Side-chain swaps in a minibinder against a Chamaesiphon DUF2087 protein

On the DUF2087 domain-containing protein from Chamaesiphon, the surface covered by this binder was a short loop and the helices around it. The loop offered small and nonpolar side chains, while the helices were rich in arginine and lysine, with an occasional acidic residue nearby. The binder, a 93-residue helical minibinder, met this surface with its second and third helices.

Target sequence: MALRVLSSFVENDLITEIPASRKKRRIILKWLVQKFELERRYSEQELNQIIKPIHIDTATLRRELVGYNMMQRDNSIYQRVPESDWRMDSNY

Starting binder sequence: MEAIRRRLERIKARLRELMAKIPDMPFELMGELAELEQALNEEENRIEEAAPGDEELQEVLMDVNRVAWRAKKMLRDAVDEAERERRRRHHHQ

Predicted structure:
């Protein structure tokens, strides 16, 4: 499933469409979060600069990464969260 | 298959009802949206286990997923706007 989802929604390192299915969307977000360094803190501007070439809707993708707890946000500073703590369902 | 389809249509109807209430009561709807999203996820799992190749059922699932995704974005926007409005009024006091 993961390879088929990636081939359907990712082309040449670009997200062509954010999936409406929560299962498929989580797979895309797992792929996206790997673009960020594990021990690095990112400002919102830095995060947007990394995401924008991948997909124009940076606000939605930031919110989804935080909603699945793949990234933490505190005072507009973002950091990756260890995979053991990621959520199966996005809350926010 | 027929039970899954009926549950999906019911989830869709509840999502539409929820969306109509968003302008008036965005904070109160967060829990209900979460319940509907969970129910939808359970139906998606049932389809994957019992009937992954059923194209008609997959189309119904995708339609309801799109409605749920739209509802989520609408609710997030409404909550954010309501929070900005509350913060402005508090700041001006």
């Amino acid at each position: 499933m993961a390879l088929r989802v990636l081939s359907s929604f990712v082309e040449n390192d670009l997200i062509t469409e954010i999936p409406a299915s929560r299962k498929k969307r989580r797979i895309i977000l797992k792929w996206l979060v790997q673009k960020f360094e594990l021990e690095r803190r990112y400002s919102e501007q830095e995060l947007n600069q990394i995401i924008k070439p991948i997909h124009i809707d940076t606000a939605t993708l930031r919110r989804e990464l935080v909603g699945y707890n793949m990234m933490q946000r505190d005072n507009s500073i973002y950091q990756r969260v260890p995979e053991s703590d990621w959520r199966m369902d996005s809350n926010y | 298959m027929e039970a899954i389809r009926r549950r999906l249509e019911r989830i869709k109807a509840r999502l539409r009802e929820l969306m109509a209430k968003i302008p008036d009561m965005p904070f109160e709807l967060m829990g209900e949206l979460a319940e509907l999203e969970q129910a939808l996820n359970e139906e998606e799992n049932r389809i994957e286990e019992a009937a992954p190749g059923d194209e008609e059922l997959q189309e119904v699932l995708m339609d309801v997923n799109r409605v749920a995704w739209r509802a989520k974005k609408m609710l997030r926007d409404a909550v954010d706007e309501a929070e900005r409005e509350r913060r402005r009024r508090h700041h001006h006091q």

All structures here were computed, and all outcomes were judged from predicted interfaces rather than measured.

In the starting model, binder helix 2 set E37, E44 and N45 against target R22, S21 and K23, respectively. On helix 3, N65 rested on the target loop, and W69 lay among target A20, R25, T60 and E64. Farther along, binder K72, R76, D77 and D80 faced the area around target R63 and the target's C-terminal tail. Each variant was made from the running best, initially this design, and compared with it.

1. W69->D/D77->Y ranked lower than the starting design. Both swaps were on helix 3, where the tryptophan had nestled against target A20, R25, T60 and E64 and the aspartate had formed a salt bridge with target R63. The variant could not be placed reliably on the target. Losing either the broad ring or the charge pair could have been responsible.

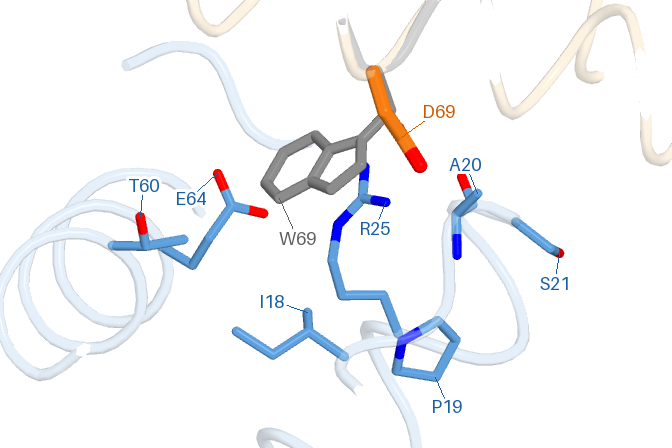
W69->D laid onto the earlier pose, with the old side chain gray, the new one orange and target residues, including A20, R25, T60 and E64, blue. The close-ups each come from a single predicted structure, whose polar contacts are dashed; some don't hold up in repeat predictions, and the text doesn't count them.

2. E48->I, on helix 2, underperformed in silico. The glutamate had only grazed target M1 and K23, and the isoleucine's position was uncertain. Such light contact explains little, although a negative charge may have been useful near the lysine.

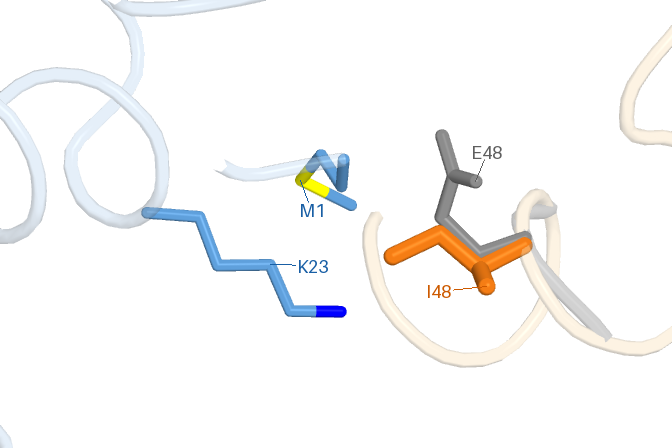
E48->I overlaid on the earlier pose, beside target M1 and K23.

3. With R66->L on helix 3, the design ranked lower. The arginine had made only glancing contact with target A20, and the variant gave no dependable model of the complex. Leucine might seem a natural neighbour for alanine, and the contacts leave this result unexplained.

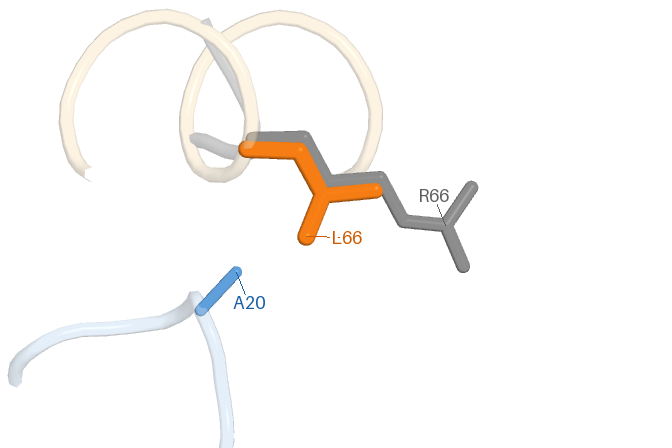
R66->L near target A20, superimposed on the earlier pose.

4. The helix 2 swap E44->M ranked below the running best. The glutamate had been hydrogen-bonded to target S21, and no convincing arrangement emerged with methionine. Methionine has similar reach but is uncharged and a poor hydrogen-bond partner, which suggests that the polar tip mattered.

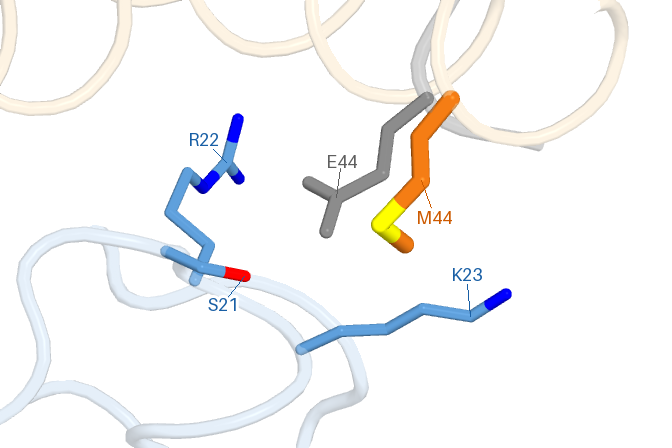
E44->M placed on the earlier pose, with target S21, R22 and K23.

5. E37->F/N65->K, one swap on each contacting helix, underperformed in silico. Binder E37 had leaned against target R22 and hydrogen-bonded to it through its own backbone, while N65 had touched target A20 and S21. The new contacts could not be established. Removing an acid and adding a lysine probably suited this basic surface poorly, but the effects could not be separated.

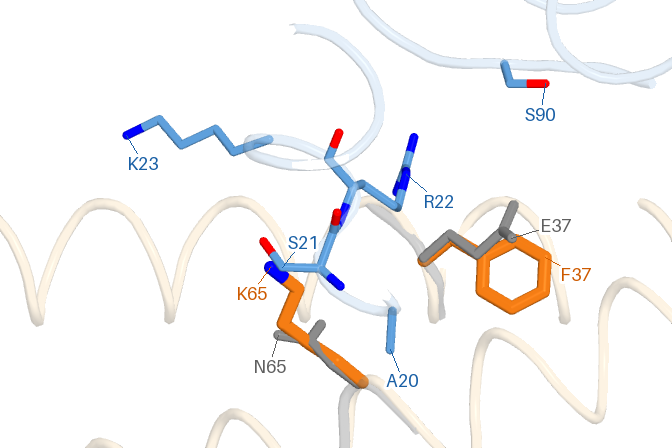
E37->F/N65->K overlaid on the earlier pose, with target A20, S21, R22, K23 and S90.

6. The helix 3 pair R66->I/W69->Y ranked lower. Binder R66 had brushed target A20, and W69 had spanned the gap from that loop residue to target T60 and E64. The variant's placement was unreliable. Tyrosine's smaller ring may have filled the space less well, though the loss of R66, unfavourable in variant 3, could also account for the result.

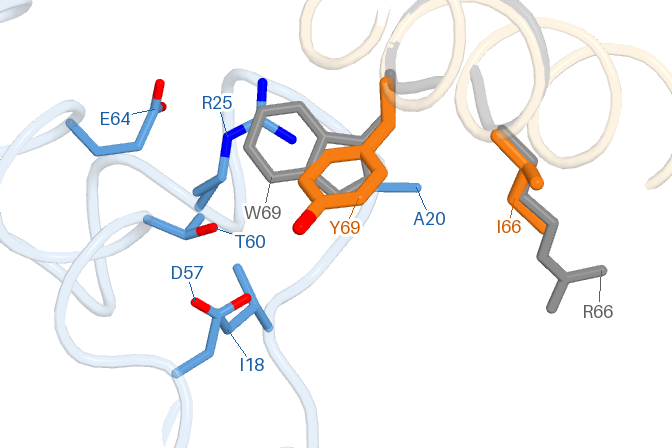
R66->I/W69->Y set on the earlier pose, among target I18, A20, R25, D57, T60 and E64.

7. W69->N underperformed the running best in silico. The indole's contacts with target A20, R25, T60 and E64 gave way to an ill-defined complex. Because this swap came alone, it implicated position 69 directly: a short polar amide probably could not cover the same surface.

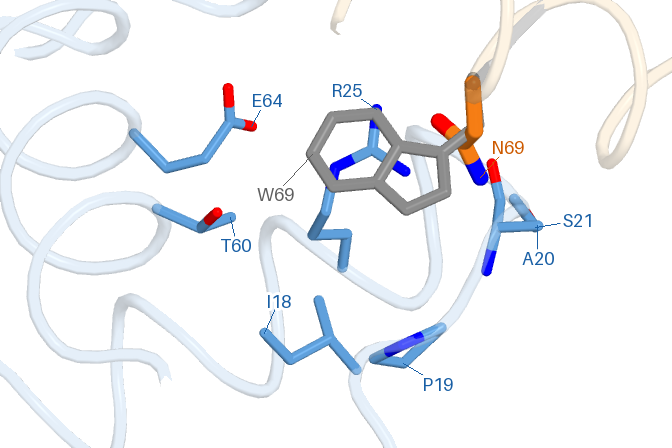
W69->N laid onto the earlier pose, facing target I18 to S21, R25, T60 and E64.

8. Q38->R/D80->E ranked lower. On helix 2, Q38 had skimmed target R22 and D89. On helix 3, D80 had made a salt bridge with target R63 and a hydrogen bond with target Y92. No trustworthy model showed what replaced these contacts. The new arginine may have repelled target R22, or the longer acid may have fitted poorly against target R63.

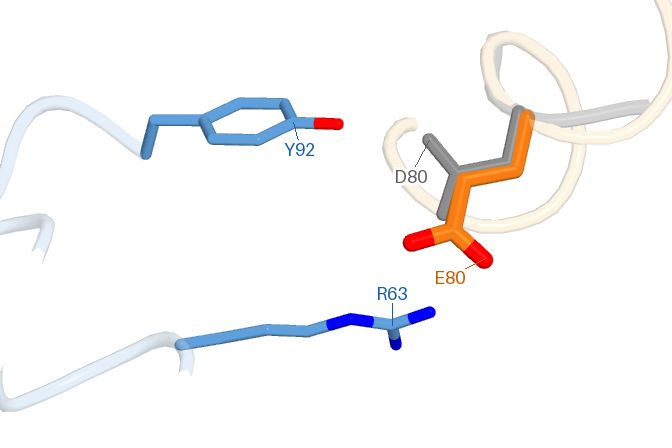
D80->E superimposed on the earlier pose, next to target R63 and Y92.

9. On helix 3, D77->N ranked below the starting design, which remained the running best. The aspartate had paired with target R63, whereas the asparagine variant had no well-defined position on the target. An amide keeps nearly the same shape without the charge, so the salt bridge was probably what counted.

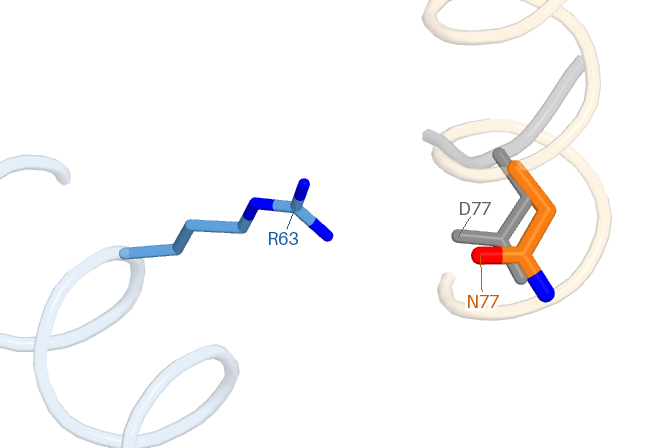
D77->N beside target R63.

10. E43->L/K72->Q outperformed the starting design in silico and became the running best. Position 43, on helix 2, had no consistent target contact before or after. On helix 3, K72 had hydrogen-bonded to the backbone of target S90; glutamine instead bonded to target R25, E64 and Y92 and lay against that tyrosine. Elsewhere, binder E37 traded its backbone hydrogen bond to target R22 for a salt bridge, and binder D80 lost its bond to target Y92. A neutral amide that both donates and accepts hydrogen bonds plausibly suited the mixed charges around position 72, but neither swap was tested alone.

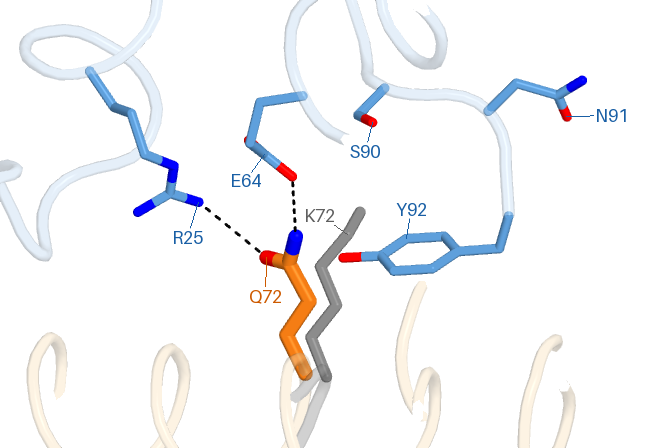
K72->Q with target R25, E64, S90, N91 and Y92.

11. E48->Y/R66->Y ranked far lower than the new running best. In that design, binder E48 formed a salt bridge with target K23, and binder R66 rested against target A20. With both tyrosines present, the prediction gave no reliable complex. Lost charge, added bulk or both may have been to blame.

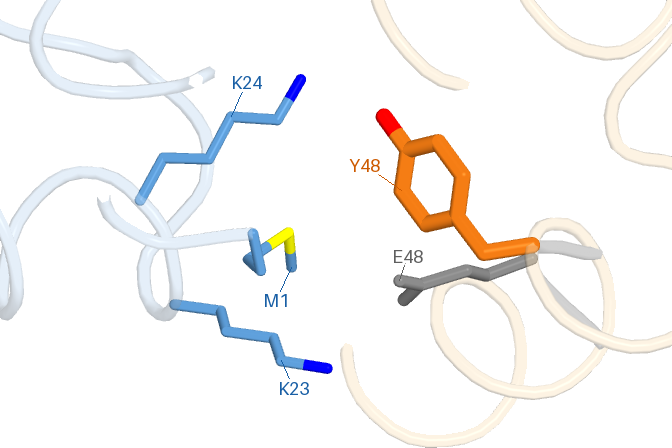
E48->Y overlaid on the earlier pose, near target M1, K23 and K24.

12. E48->D ranked higher and was carried forward. Glutamate and aspartate each made a salt bridge from helix 2 to target K23, so the contacts alone do not explain the gain. One possibility is that the shorter side chain held its charge in place with less flexibility to give up.

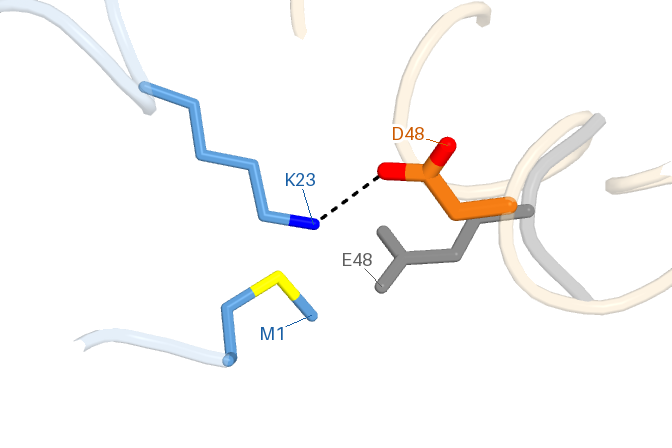
E48->D alongside target M1 and K23.

13. The helix 3 swap N65->H underperformed in silico. Histidine sat against target A20 and S21 just as asparagine had, leaving no obvious lost contact. Its larger, rigid ring may have been a less comfortable fit so close to the loop.

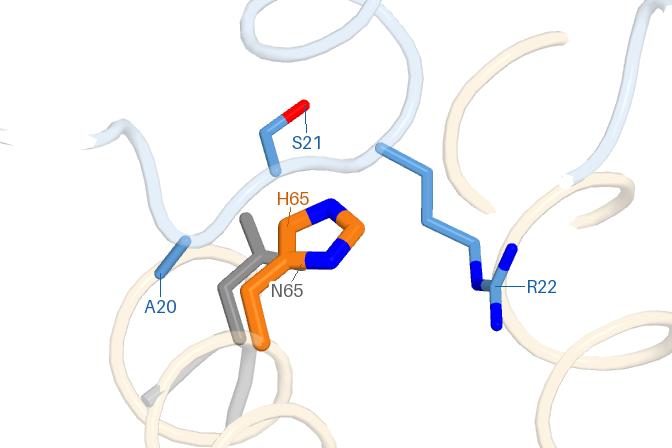
N65->H facing target A20, S21 and R22.

14. W69->Q ranked far below the running best. The tryptophan had still been lodged among target A20, R25, T60 and E64, and the glutamine variant could not be positioned with any certainty. Although longer than asparagine, glutamine likewise lacks the broad nonpolar face that this site appeared to need.

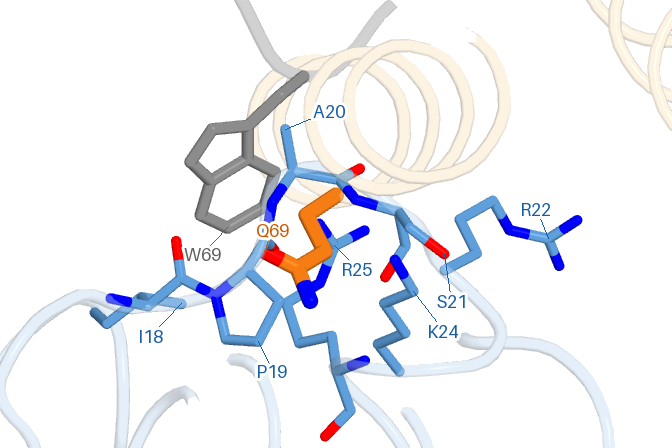
W69->Q placed on the earlier pose, with target I18 to R22, K24 and R25.

15. With W69->M, the design underperformed in silico by a wide margin. The ring's contacts with the target loop and helices had no clear replacement, since the modelled complex was uncertain. Methionine is nonpolar but slim and flexible, so hydrophobicity alone seemed insufficient.

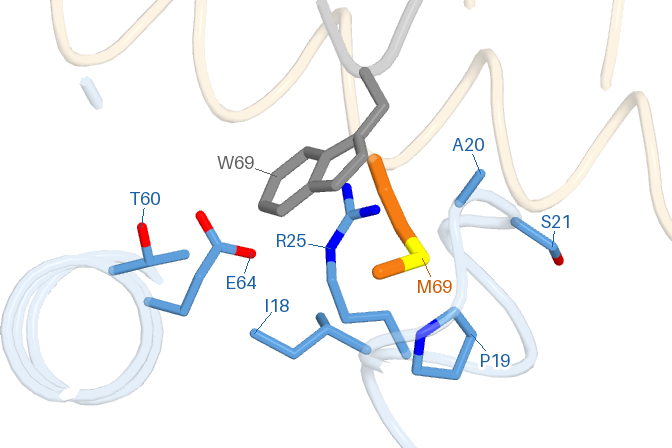
W69->M superimposed on the earlier pose, among target I18 to S21, R25, T60 and E64.

16. W69->R ranked far lower. Arginine has a flat end group and could in principle pair with target E64, one of the tryptophan's neighbours, but no credible arrangement was predicted. Repulsion from target R25 may have contributed, though the feature shared by every swap here was loss of the large indole.

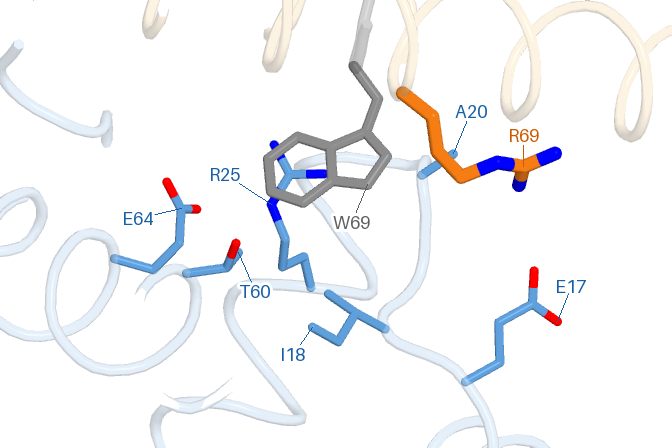
W69->R laid onto the earlier pose, with target E17, I18, A20, R25, T60 and E64.

17. On helix 2, L40->F ranked far higher and was kept. Leucine had made no lasting target contact, and phenylalanine only just reached target A20, but the binder shifted on the target. Binder E44 and D48 gained salt bridges to target K24, with E44 also lying against that lysine. Binder E44 and N45 lost their hydrogen bonds to target S21 and K23, respectively, and binder E37 lost its close packing with target R22. The larger ring probably acted indirectly, by favouring this new seating.

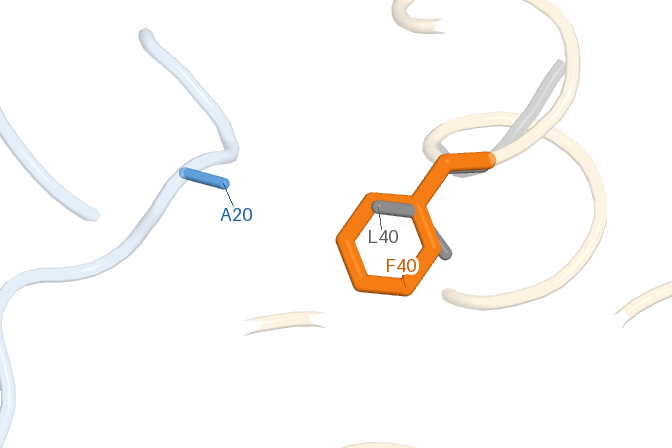
L40->F near target A20, with the old binder laid onto the new pose.

The best design overall carried L40->F/E43->L/E48->D/K72->Q. It ranked far higher than the start, and its interface was predicted with confidence.

Final binder sequence: MEAIRRRLERIKARLRELMAKIPDMPFELMGELAELEQAFNELENRIDEAAPGDEELQEVLMDVNRVAWRAQKMLRDAVDEAERERRRRHHHQ

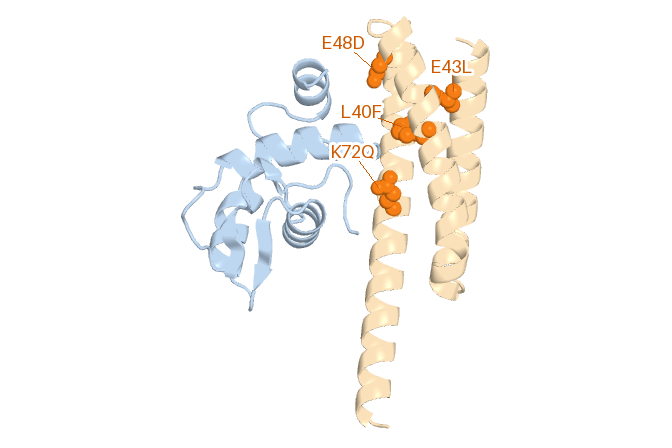
The whole final complex, with the target pale blue, the binder pale orange and side chains that differ from the start as orange spheres.

For this target, the predictions favoured a large aromatic side chain at the centre of the interface. In the final model, binder W69 lay against target I18, A20, R25, T60 and E64, and every variant that replaced it ranked lower. Neutral amides flanked it: binder N65 hydrogen-bonded to the backbone of target I18 and A20, and Q72, which arrived together with L43, now bonded to target R25 and the A20 backbone. Binder M62 covered target F9 and E17, and N41 touched target S21, although neither position was varied. At position 40, phenylalanine was preferred to leucine despite little direct contact.

Around that centre, the models favoured complementary charges. Binder E37 paired with target R22, E44 and D48 with target K24, and D77 and D80 with target R63, with aspartate preferred to glutamate at position 48. Positive side chains had a place opposite the target's acids, where binder R66 met target E17 and binder K73 met target D57. The predictions argued against replacing the tryptophan, removing the acids at 44, 48 or 77, putting a bulkier residue at 65, or exchanging R66 for an uncharged, hydrophobic side chain.